The target is a clan AA aspartic protease from a Chloroflexota bacterium: MDGVMSAIREPVVPLGLFGGTSVRFVDAVIDTAFTGWLTLPPEIVADMGLRSAGVRHGALADGREVAFDSYYVTVMLDGDPHRVIAQVAPPPALAGMELFDGYVICIEDSPGGAVTIRPS

The starting design is a minibinder of 91 residues: NIRENLLIDALDELMEYIEEKVKSGEIEAKIFMISDDDDKPLAIILKNVNEEHAKKAIELLDKLAKDENVKSVGSDFDEKHGLMAILIKLK

Folding the sequences together gives this model.
Amino acid sequence: MDGVMSAIREPVVPLGLFGGTSVRFVDAVIDTAFTGWLTLPPEIVADMGLRSAGVRHGALADGREVAFDSYYVTVMLDGDPHRVIAQVAPPPALAGMELFDGYVICIEDSPGGAVTIRPS
Amino acid sequence: NIRENLLIDALDELMEYIEEKVKSGEIEAKIFMISDDDDKPLAIILKNVNEEHAKKAIELLDKLAKDENVKSVGSDFDEKHGLMAILIKLK
Repeated sequence: MDGVMSAIREPVVPLGLFGGTSVRFVDAVIDTAFTGWLTLPPEIVADMGLRSAGVRHGALADGREVAFDSYYVTVMLDGDPHRVIAQVAPPPALAGMELFDGYVICIEDSPGGAVTIRPS
Repeated sequence: NIRENLLIDALDELMEYIEEKVKSGEIEAKIFMISDDDDKPLAIILKNVNEEHAKKAIELLDKLAKDENVKSVGSDFDEKHGLMAILIKLK
């Protein structure tokens, strides 16, 4: 699957999200410091009618543990469906290291540079 | 007999349109069932989709949504990336 480096040098990828009665593309920033699957803004979770996964604990980049409202969602990753747990957080949506387990991420680190995700 | 295996004519029309555009090289498609959902919905991802492809797909999906055997239809068109996603749940 393919994404692009933003003007502020964030690696952005369009994720196809499936859940509840809906489907939606969301631009997510790949964040190597985030060890979960995905964060989603509360508006997207509400609009999609996702099923609650309860309150779950996640680690911040500095190692602090916090509680997040969490929801089940299916993410298309290079054409393969992955059922994951999304944590509710303010925008932007973040794609974390758990989502990319078994994948290779290649980043051309310049504005407009290619971002690619392929199975390893 | 092909029609004995297909319960919904509007789904056939959608799948024939997609197949035609894949065969012509205009679009790419991946089709799968979401096995983790209780309803096991049919999901479709289309690549290299333009506004004309999306408009036609939505027209066919609107027909499909009216079928008595269809529970729900969802779609999203990401024009910026030329991507379209479709979700179909059957009764």

The site lies mostly on the target's strands. It offers nonpolar side chains, including P14, F18, V23, F25, M76 and P81, charged ones such as R24, D27 and R83, and loop backbone at G20, D78 and G79. The binder meets it with four strands and nearby loops. All structures and outcomes here come from computation, and none has been measured in an experiment. Each candidate is made from the running best, initially the starting design, and compared with it.

Binder L83, on the fourth strand, rests against target P14 and F25. Hypothetically, would L83Y make this binder worse at binding the target or better? Worse, by prediction. The tyrosine keeps target F25 but loses P14, and the salt bridge from binder K80 to target D27 disappears. The larger ring probably fits this spot less well than leucine, and the swap is dropped.

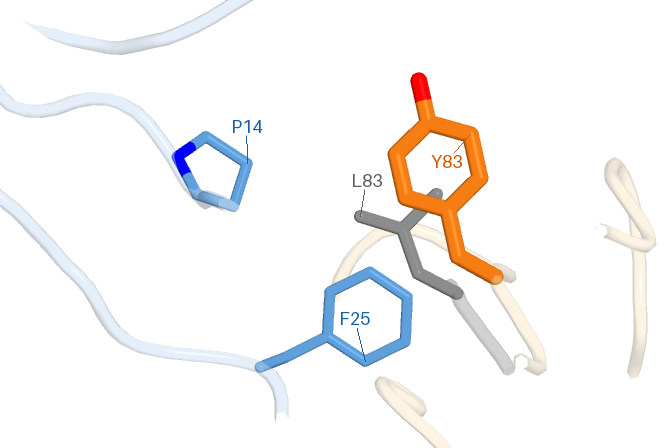
L83Y with target P14 and F25; in close-ups the old side chain is gray, the new one orange and the target's residues blue. Only one of the repeated predictions is pictured each time, with dashes for its possible hydrogen bonds; the description keeps to bonds found in a majority of the models.

L83F puts a ring without the hydroxyl in place of the same leucine, beside target P14 and F25. Can you tell whether it damages the interface? Yes, binding is predicted to suffer. Phenylalanine reaches both target residues, yet binder K80 again loses its salt bridge to target D27. The hydroxyl alone therefore cannot explain the tyrosine result, and either ring may disturb the neighbouring binder loop.

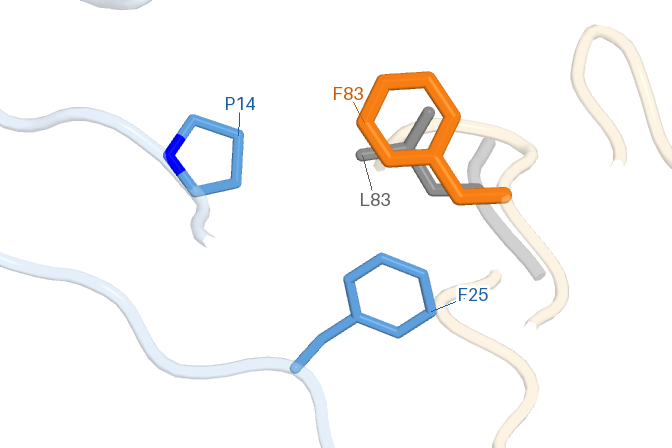
L83F with target P14 and F25.

Binder D38 sits in a loop and has no lasting contact with the target. Would you expect D38G to destabilise the complex? No, its predicted stability stays about the same. Glycine makes no lasting contact either. Binder F32 parts from target P81, and binder D36 from target R83, apparently at little cost. The running best is unchanged.

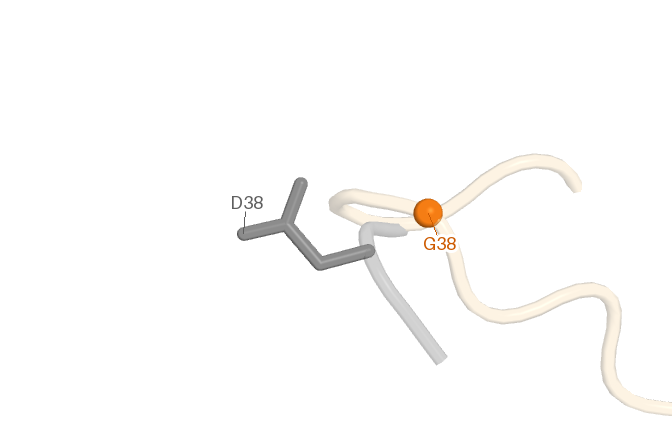
D38G, with no target residue near enough to draw.

Binder A85, on the fourth strand, tucks its methyl group against target F18, V23 and F25. Is the A85N variant predicted to bind more strongly? No, it is predicted to bind more weakly. Asparagine keeps the two phenylalanines but loses target V23, which binder D76 now touches. A larger, polar amide is probably a poor match for this nonpolar patch, where it would give up water with little in return.

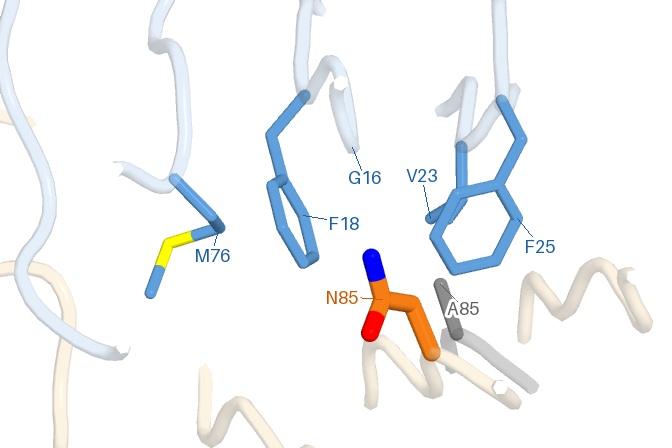
A85N with target G16, F18, V23, F25 and M76.

Binder D76, on the third strand, lies against target R24 and F25 and hydrogen bonds to the F25 backbone. You need a binder at least as good as the running best: does D76E clear that bar? No, in the prediction it falls short. Glutamate touches the same residues but loses the hydrogen bond, and binder L87 slips off target V23. Since the charge is unchanged, the extra methylene probably carries the side chain out of bonding position.

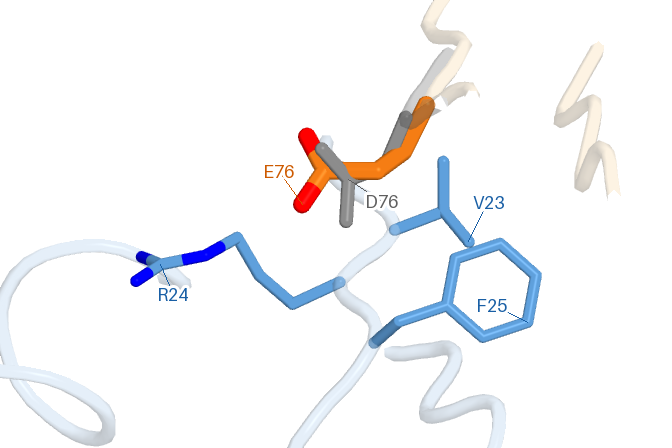
D76E with target V23, R24 and F25.

Binder M84, on the fourth strand, only grazes target F25. Is the interaction likely to be reinforced by M84W? No, the modelled interaction is undermined. Tryptophan also just grazes that residue, while binder L87 loses its contact with target F18. The bulky ring adds no useful packing and may shift how the strand sits.

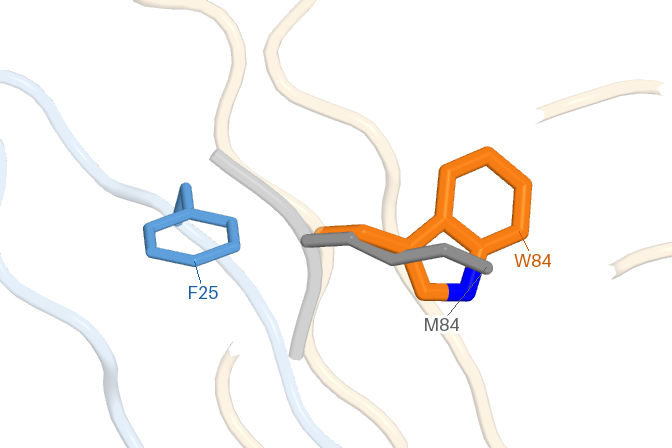
M84W with target F25.

Binder I34 reaches from a loop to target F18. Would trimming it with I34V leave this binder with a weaker or a stronger grip on the target? Weaker, according to the prediction. Valine has no stable hold on the target, and binder F32 loses target P81. That second loss also accompanies D38G without evident harm, so the shorter reach of valine is the likelier cause.

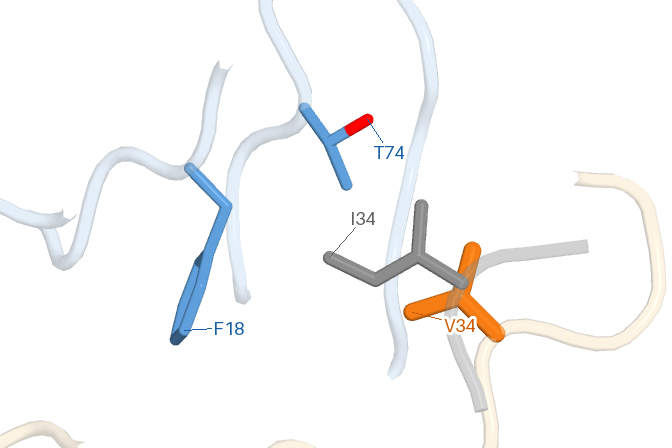
I34V with target F18 and T74.

Binder D36, in a loop, leans on target R83, while binder I86 on the fourth strand skims target F18. Can you tell whether D36S+I86L damages the interface? No, predicted binding holds. Serine only brushes target T74 and R83, and leucine stays as marginal as isoleucine. Close contact with the arginine seems dispensable, although the swaps could offset each other. Neither is carried forward.

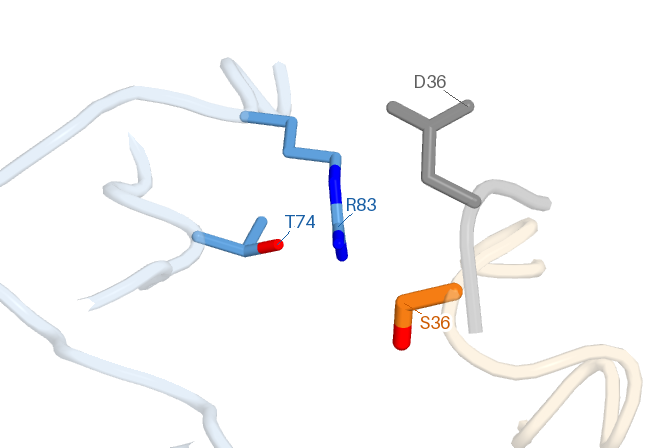
D36S with target T74 and R83.

Binder L83 still spans target P14 and F25, and L83I changes its branching without changing its size. Would you expect this to destabilise the complex? Yes, the complex is predicted to be much less stable. Isoleucine retains only target F25, and the salt bridge between binder K80 and target D27 is lost. All three replacements break that bridge, which suggests that leucine's particular shape helps seat this region. The contacts do not explain why isoleucine costs so much more than tyrosine.

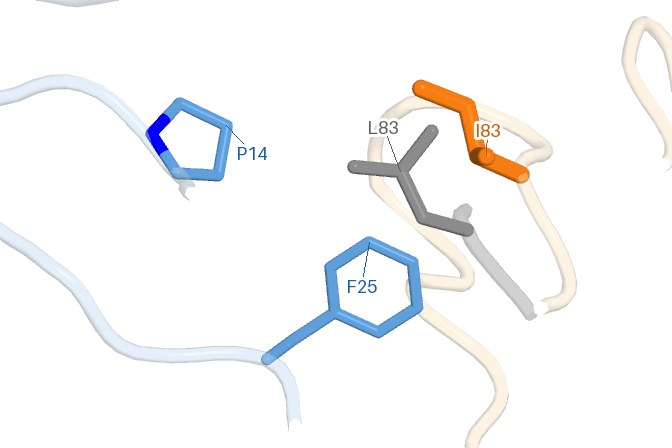
L83I with target P14 and F25.

Binder S35 is a loop residue with no settled partner, and binder I45, on the second strand, presses against target F18 and M76. Is S35E+I45M predicted to bind more strongly? Yes, its computed binding is stronger, and it becomes the running best. Methionine keeps both contacts and extends to target F25, while glutamate only brushes target R83. A longer, flexible side chain may fill the aromatic patch better, and the new negative charge may be drawn to the arginine. Neither swap is tested alone, so the credit cannot be assigned.

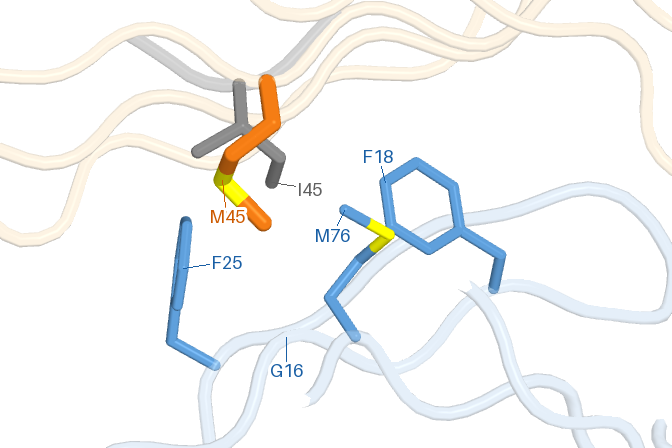
I45M with target G16, F18, F25 and M76.

In this new background, binder A85 still nestles against target F18, V23 and F25. If you need something at least as good as the running best, does A85G clear the bar? Yes, it is predicted to surpass it, and the swap is kept. Glycine has only faint contact with those residues, binder L83 loses target P14, and binder L87 loses target V23. These losses do not explain the gain. Taken with A85N, the result may mean that space is tight here and the strand settles more easily without a side chain.

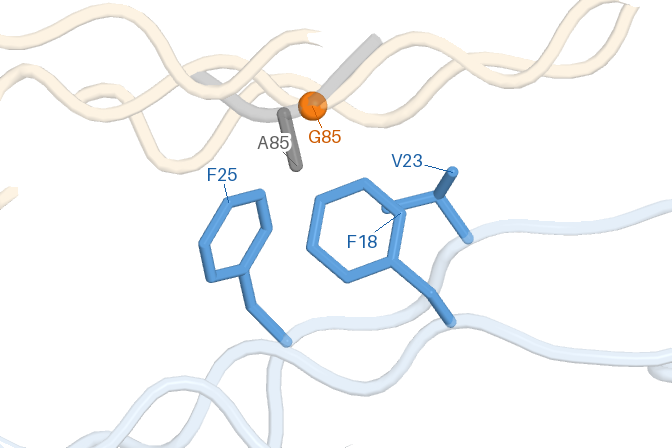
A85G with target F18, V23 and F25.

Binder F32, on the first strand, now lies against target F18, M76 and P81. Is the interaction likely to be reinforced by F32N? Yes, the modelled interaction is reinforced, and this candidate becomes the running best. Asparagine keeps target P81 and hydrogen bonds to the backbone of target G79. Binder K30 gains a hydrogen bond to the backbone of target D78 and a contact with G79. Binder I34 moves from target F18 to T74, and binder L87 loses target S22. The smaller, polar residue probably lets the strand engage the target's loop backbone, repaying the lost nonpolar packing.

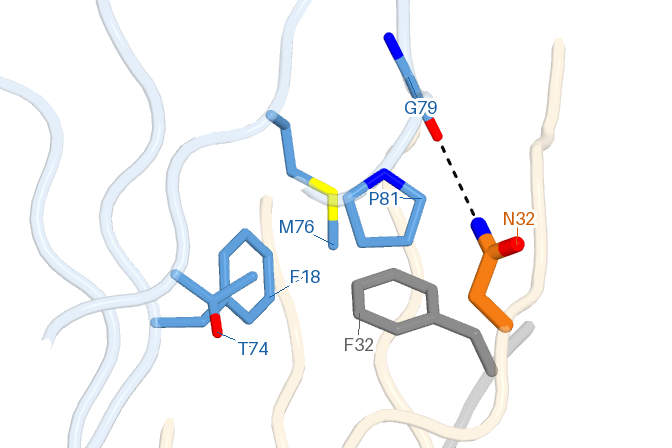
F32N with target F18, T74, M76, G79 and P81.

Binder V73, on the third strand, has only a glancing contact with target T21. Hypothetically, would V73I leave this binder worse at binding the target or better? Neither, as far as the prediction shows. Isoleucine remains just as peripheral, so its extra carbon appears to find nothing to fill. Valine stays.

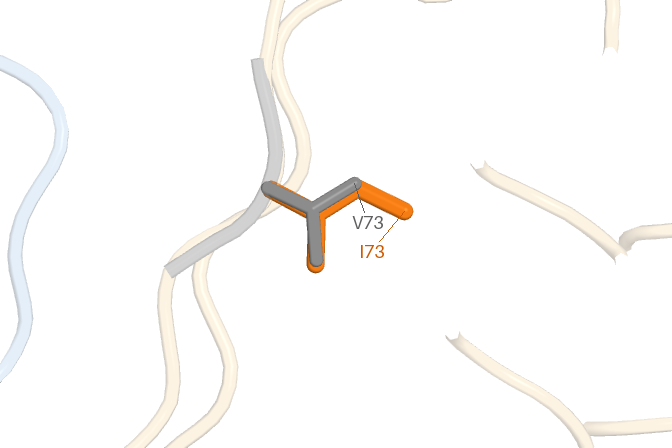
V73I, with no target residue close enough to be shown.

Binder K47, on the second strand, skims target D78, and binder H81 rests on target P14 from a loop. Could you say whether K47H+H81K damages the interface? Yes, binding is expected to suffer, and the pair is dropped. The new lysine keeps target P14 and forms a salt bridge with D27, and binder L87 regains target S22. However, the new histidine has no lasting contact, binder K30 loses its salt bridge to target D80, and binder M45 loses target M76 and G79. The losses around that target loop seem to outweigh the gains, though neither swap can be blamed separately.

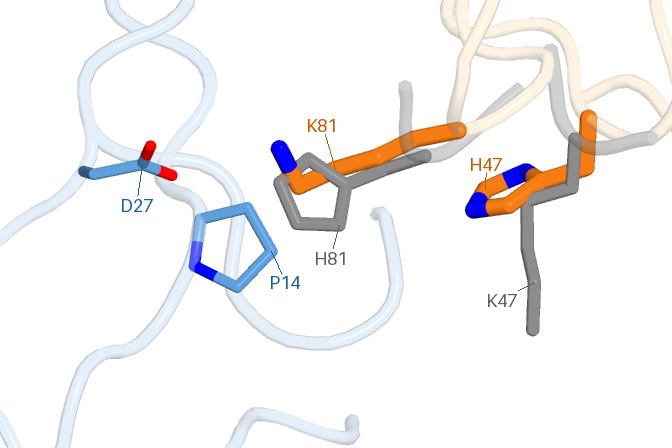
K47H+H81K with target P14 and D27.

Binder I44, on the second strand, hardly reaches target F18. Would you expect I44F to destabilise the complex? No, computed stability is about the same, and the swap is not kept. The ring makes equally scant contact. Side chains alternate between the faces of a strand, so with binder A43 and M45 facing the target, this one probably points away.

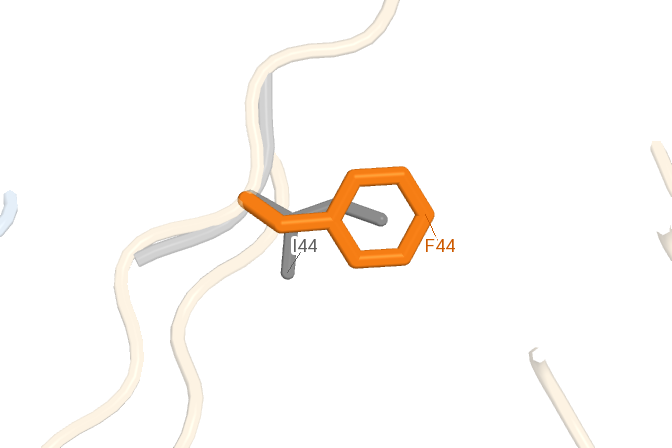
I44F, with no target residue within drawing distance.

Binder K23, in the first helix, has no regular contact with the target, and binder S75 on the third strand grazes target V23. Is K23R+S75W predicted to bind more strongly? No, its predicted binding is comparable, and the running best stands. Arginine finds no steady partner, and even tryptophan only grazes target V23. Both positions seem poorly placed to add to the interface.

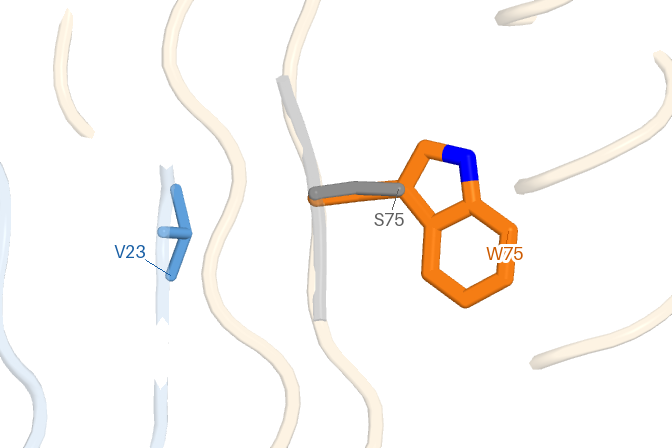
S75W with target V23.

The best design overall carries F32N+S35E+I45M+A85G and is predicted to bind far better than the start, with a confidently modelled interface: NIRENLLIDALDELMEYIEEKVKSGEIEAKINMIEDDDDKPLAIMLKNVNEEHAKKAIELLDKLAKDENVKSVGSDFDEKHGLMGILIKLK

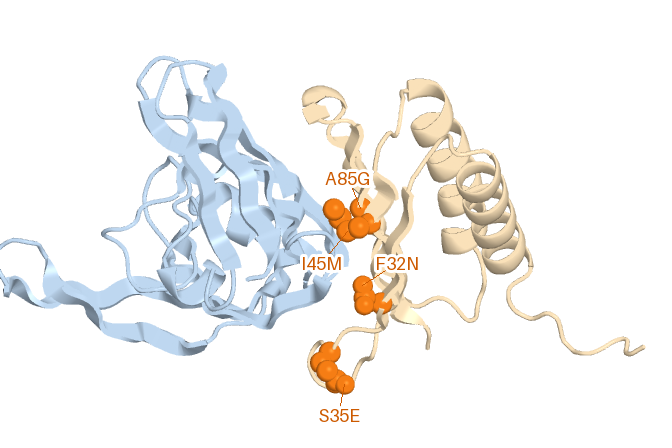
The whole final complex, with the target pale blue, the binder pale orange and the side chains that differ from the start as orange spheres.

Against this target, the predictions favor a closely fitted nonpolar surface over target F18 and F25. Binder A43, M45, L83 and L87 supply it, with M45 also reaching target M76 and L83 again touching target P14 in the final model. Shape matters as much as greasiness: binder position 83 does best with leucine and position 85 with glycine, while methionine at 45 is favored in company with glutamate at 35. Isoleucine at 34 is preferred to valine, at least in the starting background.

Around that patch, the predictions favor polar groups that meet the target's backbone. Binder K30 bonds to target D78, binder N32 to target G79, binder D76 to target F25 and binder K89 to target G20. Of these, asparagine at 32 and aspartate at 76 have direct support from single swaps. The final model also has salt bridges from binder K30 to target D80 and from binder D37 to target R51.

On the binder, the predictions argue against aromatic rings or isoleucine at 83, tryptophan at 84, asparagine at 85, a longer acid at 76 and the K47H+H81K pair. They show no clear benefit from extra bulk at 44, 73 or 75, favoring instead a good fit at the positions that already face the target.